Substitutions in a minibinder against an EthD domain-containing protein

The target is an EthD domain-containing protein from Chloroflexota.

Target sequence: MIKTIALAHRKPGLTREEYSKYWLETHAPLAARLIPYVKRYVQNHFVEVPGMEYEGDGIVEMWYDDIQSWQKSRDVVMSNKELAMDAANFVKMKAGNFWVVEEHVILDKMNKK

Starting binder sequence: QNDSDEELEAAQQMYIKYLQAVDKAEKELAKGPSGATYRRLREAKAKVKKYSDILIDGYGPYR

Here is the predicted structure of the unmutated complex.
């Protein structure tokens, strides 16, 4: 199983609150419907913690069966007009903000066991 | 760097422009064949590919 991670930046002129609301309420349902081959889609919205400064405004995580599934998904997404147009409403493009990783869960106490 | 970010923003604008051009040409061809429209479609698709290749590190404008 392969996981992708992206650091997201808000479009200039938006507050973080405006960005987070649009991402969760407007963009997320669209992305969940239109992005193929994704097994799990998670948005991480940054929370304010006194004394912490963040790069960017959030982190998106997506899980795929393998690299080939991710590559097929990428090709579909990069040809999708609706996704590209919606992202332009709230996202600033930045270089060096995307990673393909192998996830290793070392400890998991979130489930009832 | 800011210059990289501006280049990516410009590429995103071109990418959306040519995606719209592809959509328009495909809708025209659905109404009947046209050599001029087929040529515009091929050119627009080539531009979509060019700008998607530039944007690959920014995978999905929603990031």
């Amino acid at each position: 199983m392969i996981k992708t991670i992206a650091l997201a930046h808000r479009k200039p002129g938006l507050t973080r609150e405006e960005y987070s609301k649009y991402w969760l309420e407007t963009h997320a349902p669209l992305a969940a419907r239109l992005i193929p081959y994704v097994k799990r889609y998670v948005q991480n919205h940054f929370v304010e913690v006194p004394g912490m400064e963040y790069e960017g405004d959030g982190i998106v995580e997506m899980w795929y069966d393998d690299i080939q599934s991710w590559q097929k998904s990428r090709d579909v997404v990069m040809s999708n007009k609706e996704l590209a147009m919606d992202a332009a409403n709230f996202v600033k493009m930045k270089a060096g903000n995307f990673w393909v990783v192998e996830e290793h869960v070392i400890l998991d106490k979130m489930n009832k066991k | 760097q800011n210059d990289s970010d501006e280049e990516l923003e410009a590429a995103q604008q071109m990418y959306i422009k040519y995606l719209q051009a592809v959509d328009k040409a495909e809708k025209e061809l659905a109404k009947g064949p046209s050599g001029a429209t087929y040529r515009r479609l091929r050119e627009a698709k080539a531009k979509v590919k060019k700008y998607s290749d530039i944007l690959i590190d920014g995978y999905g404008p929603y990031r």

All structures and binding effects described here are computed, not measured.

The first step combines Ser4→Leu in the binder's first helix with Tyr59→Gln in its second, and the predicted grip on the target is about as tight as before. Leu4 rests against target Ala95, which serine only grazed, while Gln59 trades the tyrosine's contacts with target Arg74 and Phe98 for Met93. The changes may be minor or may offset each other. The starting sequence remains the working design.

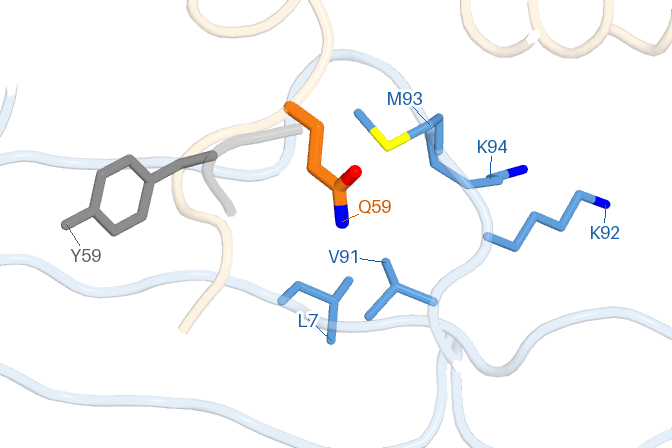
Tyr59→Gln near target Val91, Met93 and Lys94, with the old binder laid onto the new pose, the old side chain gray, the new one orange and target residues blue. Each close-up shows one of several predicted models, with close polar atoms joined by dashes; the text goes by what most predictions agree on, which may be fewer bonds.

Applied together, Leu8→Ile in the first helix and Pro61→Ile in the binder's terminal loop are predicted to be detrimental to binding. Leu8 had lain against target Lys94 and Ala95, and Pro61 against Met93, but the variant cannot be placed reliably. A β-branched residue in the helix or the loss of proline's rigidity could be responsible. Neither substitution is kept.

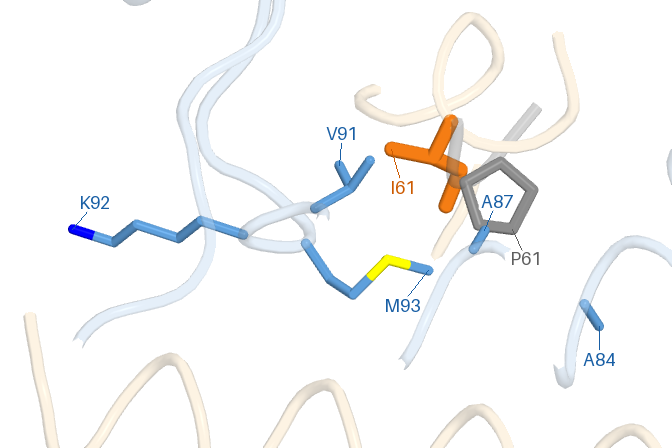
Pro61→Ile with target Ala84, Ala87, Val91, Lys92 and Met93.

With Gln12→Arg in the first helix, the binder's modelled hold loosens. Glutamine had touched target Met93, whereas the arginine variant has no dependable bound arrangement. Target Lys92 and Lys94 flank that methionine, so added positive charge may be unwelcome. Gln12 stays.

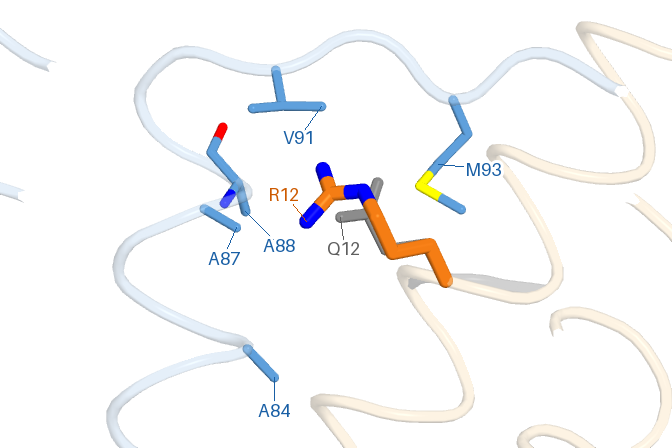
Gln12→Arg, laid onto the earlier design's pose, near target Ala87, Ala88 and Met93.

For Gln12→Phe with Tyr15→His, both in the first helix, the computed verdict is strongly favorable. Phe12 keeps the contact with target Met93 and extends to Ala87 and Ala88, a nonpolar patch suited to an aromatic ring. The smaller His15 still touches target Met78 and hydrogen-bonds to its backbone, but gives up tyrosine's contacts with Ser79 and Ala84. The gain cannot be assigned to either substitution alone, and both enter the working design.

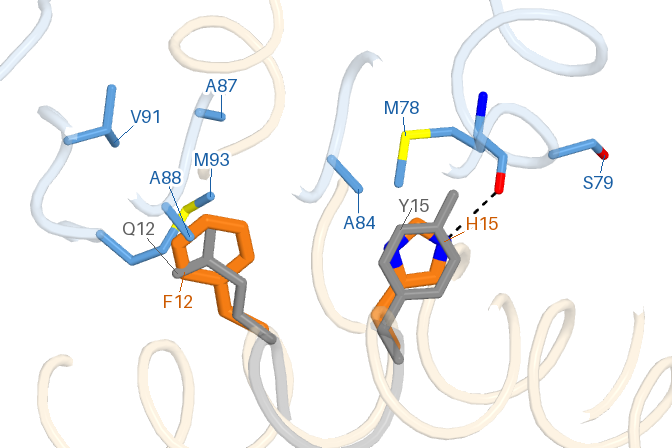
Tyr15→His and Gln12→Phe with target Met78, Ser79, Ala84, Ala87, Ala88 and Met93.

The Asp23→Leu variant's predicted grip is far looser than that of the working design. Asp23, further along the first helix, forms a salt bridge with target Lys81. Leucine cannot pair with that charge, which may explain why no reliable complex emerges. The aspartate is retained.

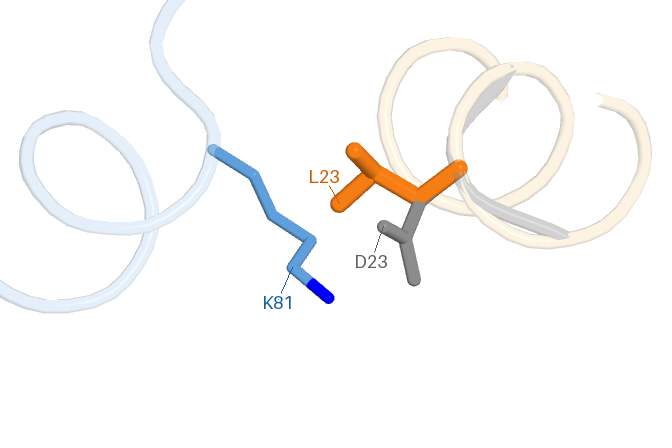
Asp23→Leu, laid onto the earlier design's pose, beside target Lys81.

Ser4→Thr, near the start of the first helix, is predicted to be neutral for binding. Threonine, larger by a methyl group, settles against target Ala95, which serine hardly reaches. As with leucine earlier, closer contact here brings no evident benefit, and Ser4 stays.

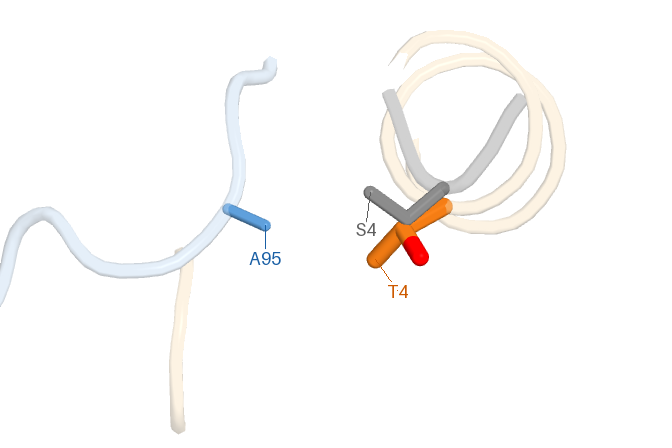
Ser4→Thr beside target Ala95.

With Ile16→Phe in the first helix and Leu55→Phe in the second, the modelled hold loosens sharply. Position 16 moves from target Ala84 to Met85, while position 55 keeps Met78 and adds Met93. Binder Glu9 loses its hydrogen bond to the target Met93 backbone, and binder Gln20 leaves target Lys81. One or both rings may be too bulky for the helices to seat as before. The pair is dropped.

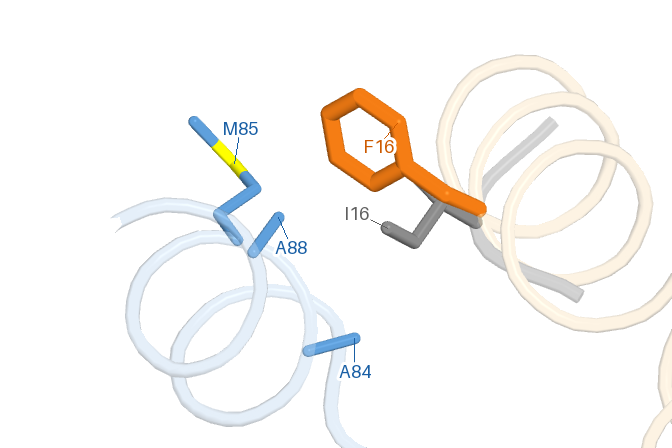
Ile16→Phe with target Ala84, Met85 and Ala88.

The next step pairs the reversion Phe12→Gln with Arg63→His at the binder's C-terminus, and the predicted verdict is favorable. Gln12 gives up target Ala87 and Ala88 but keeps Met93. His63 loses arginine's hydrogen bonds to target Thr4 and Tyr64, retains Ile35, Met62 and a backbone hydrogen bond to Tyr41, and adds Val60. Binder Glu9 exchanges its bond to the target Met93 backbone for a salt bridge with Lys92. A compact ring may suit the largely nonpolar surroundings of position 63 better than a long cation, although this step does not isolate that effect. Both substitutions are carried forward.

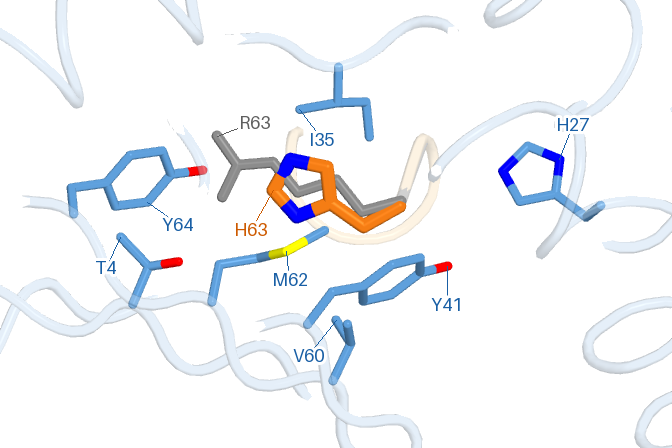
Arg63→His among target Thr4, Ile35, Tyr41, Val60, Met62 and Tyr64.

The Leu19→Gly variant is expected to grip far more loosely. Leu19 lies against target Ser79 and Lys81, and without it the binder has no well-defined placement. Glycine removes that side chain and also tends to destabilize helices, so the first helix itself may suffer. Leu19 is kept.

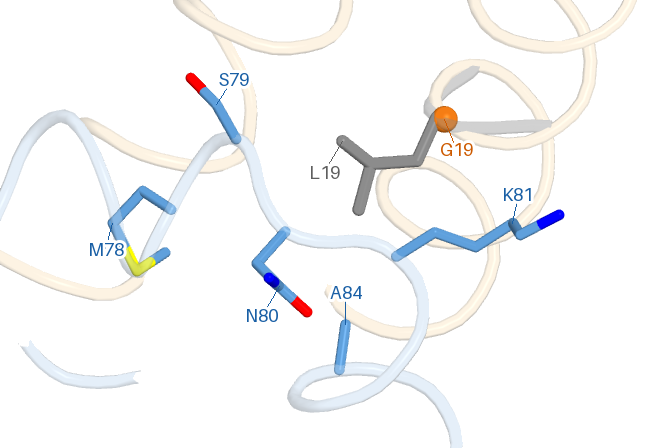
Leu19→Gly, laid onto the earlier design's pose, near target Ser79, Asn80 and Lys81.

Applied to this binder, Asp3→Tyr is predicted to be neutral. Asp3, at the tip of the first helix, has no persistent target contact, and tyrosine only brushes target Ala95. The position seems too peripheral to matter much, and the working design is unchanged.

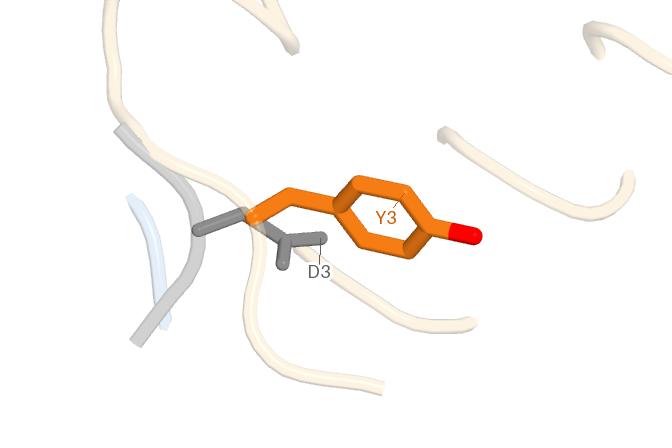
Asp3→Tyr, with no target residue close enough to be drawn.

With His15→Met, the computed hold weakens greatly. Methionine still touches target Met78 but cannot reproduce histidine's hydrogen bond to its backbone. The binder shifts, its Glu9 parting from target Lys92 and its Leu55 from Met78. Tyrosine and histidine both supply the hydrogen bond, which suggests that it helps align the first helix. His15 stays.

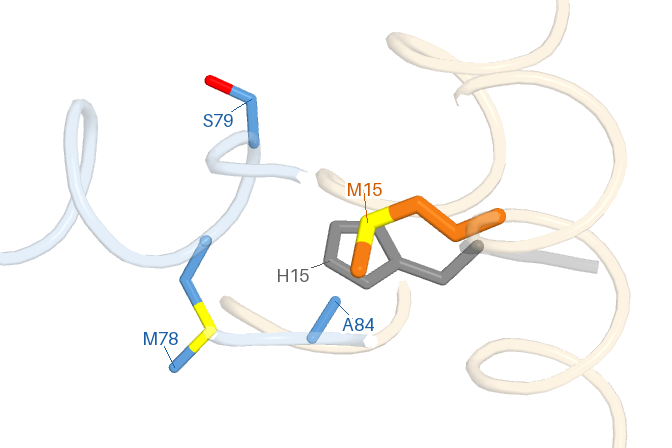
His15→Met with target Met78, Ser79 and Ala84.

For Asp57→Ala in the second helix, the modelled verdict is favorable. Aspartate only skims the target stretch from Lys94 to Phe98, and alanine makes no lasting contact. However, neighboring binder Gly58 gains a backbone-to-backbone hydrogen bond with target Gly96, and binder Leu55 and Ile56 reach target Met93 and Met78, respectively. Binder Leu8 and Tyr59 lose some packing. Removing a carboxylate with no firm partner plausibly lets the helix end approach the target loop. Ala57 joins the working design.

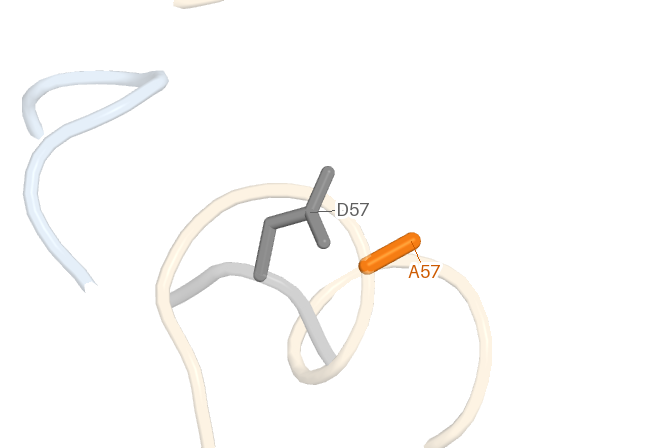
Asp57→Ala, with the old binder laid onto the new pose and no target residue near enough to be drawn.

The variant carrying Asp5→Leu and His63→Asn has a looser predicted grip. Leu5, in the first helix, touches target Lys92 and Lys94 but forfeits aspartate's salt bridge with Lys94 and hydrogen bond to the Ala95 backbone. Asn63 keeps target Val60 and Met62 and bonds through its backbone to Tyr41, but loses Ala6. Either the lost polar pairing or the smaller terminal side chain could account for the decline, and neither substitution is adopted.

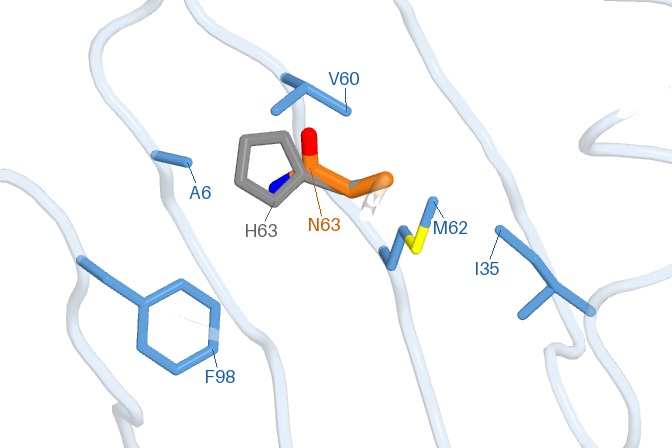
His63→Asn with target Ala6, Ile35, Val60, Met62 and Phe98.

Together, Tyr59→Pro and Tyr62→Leu are predicted to be detrimental to binding. Pro59 keeps target Met93 but loses Val91, and proline may also distort the end of the second helix. In the terminal loop, Tyr62 had nestled among target Val77, Met78, Leu83, Ala84 and Ala87, whereas leucine makes only glancing contacts and appears to leave this nonpolar patch underfilled. Both tyrosines remain.

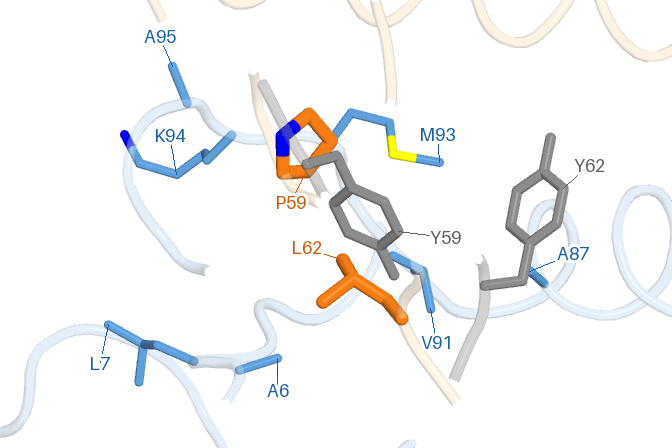
Tyr62→Leu and Tyr59→Pro near target Ala6, Leu7, Ala87, Val91 and Met93.

With Asp23→Asn, the predicted hold becomes much looser. Asparagine is nearly the same size as aspartate and still touches target Lys81, but the salt bridge disappears. Contacts also rearrange at the binder's distant terminal loop. Taken with the leucine result, this points to negative charge as the important property at position 23, and Asp23 is kept.

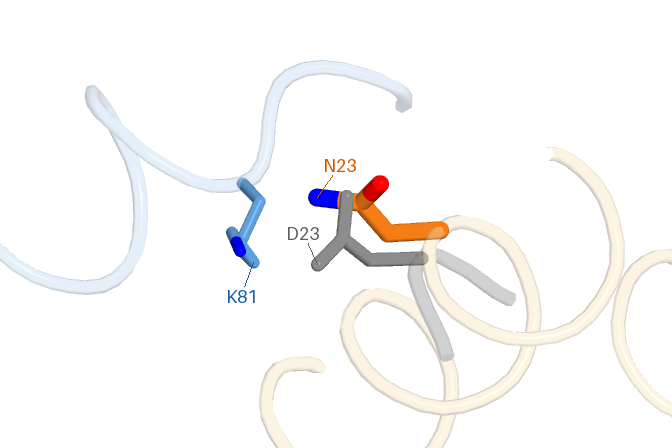
Asp23→Asn beside target Lys81.

For Leu55→Val with Tyr62→Trp, the computed verdict is strongly unfavorable. Val55 touches target Met78 and Met93 as leucine does, so its contacts offer no explanation, though valine is a poorer helix former. Trp62 keeps target Ala87 but leaves Val77, Met78, Leu83 and Ala84 for Val91 and Met93, while binder His63 loses target Ala6 and Val60. The larger ring may not fit the tyrosine's site. The working design stands.

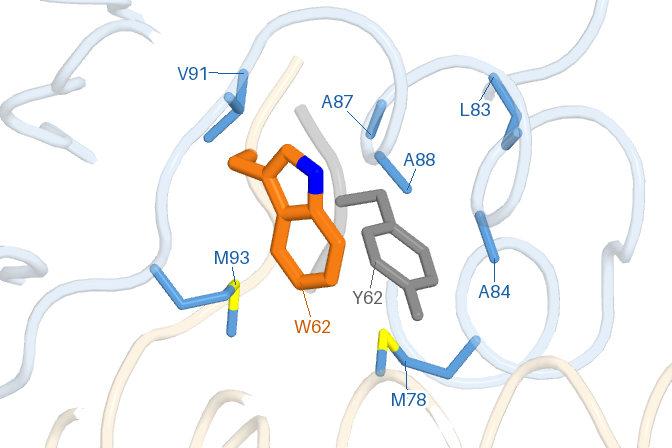
Tyr62→Trp with target Met78, Leu83, Ala84, Ala87, Val91 and Met93.

The variant with His15→Phe and Tyr59→Phe is predicted to grip far more loosely. His15 had bonded to the target Met78 backbone and Tyr59 had rested on Val91 and Met93, but the variant yields no trustworthy complex. Phenylalanine at position 15 lacks a side-chain hydrogen-bond donor, consistent with the methionine result, although loss of the Tyr59 hydroxyl may contribute. Neither is carried forward.

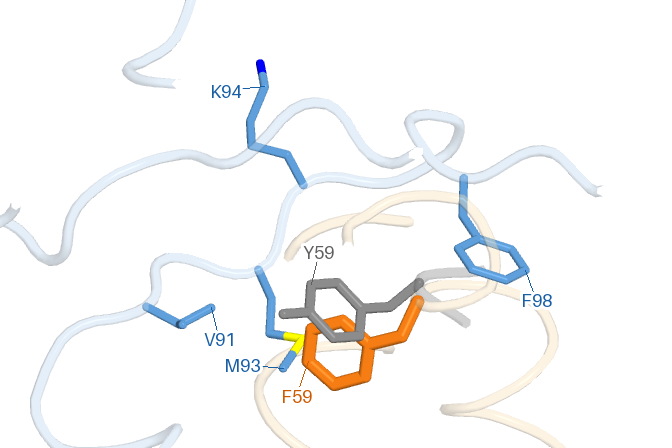
Tyr59→Phe, laid onto the earlier design's pose, near target Val91, Met93, Lys94 and Phe98.

The best design of the series differs from the start by Tyr15→His, Asp57→Ala and Arg63→His. It is predicted to bind far better than the starting binder, and its interface is modelled with confidence.

Final binder sequence: QNDSDEELEAAQQMHIKYLQAVDKAEKELAKGPSGATYRRLREAKAKVKKYSDILIAGYGPYH

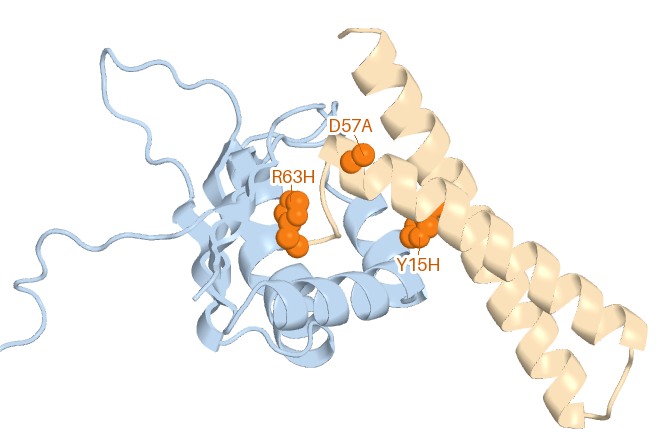
The whole final complex, with the target pale blue, the binder pale orange and side chains that differ from the start as orange spheres.

Against this target, the predictions favor a first helix with a hydrogen-bond donor such as histidine at position 15 for the target Met78 backbone, leucine at 19 against target Ser79 and Lys81, and a negative charge at 23 for that same lysine. They also favor alanine over aspartate at binder position 57, beside the backbone contact with target Gly96. Each of these preferences rests on single substitutions.

Evidence from paired substitutions is less certain. It favors binder Asp5 opposite target Lys94, and medium-sized aliphatic side chains at Ile16, facing target Ala84 and Met85, and at Leu55, facing target Met78 and Met93. Toward the binder's C-terminus, it favors Tyr59 on target Val91 and Met93, a rigid Pro61, Tyr62 in the nonpolar patch around target Leu83, and His63 against the target's strand residues Ala6, Val60 and Met62. The predictions argue against arginine at binder position 12, nonpolar replacements at 15, glycine at 19 and neutral residues at 23, and more tentatively against bulkier rings at 16, 55 and 62. They offer little reason to add contact at positions 3 and 4.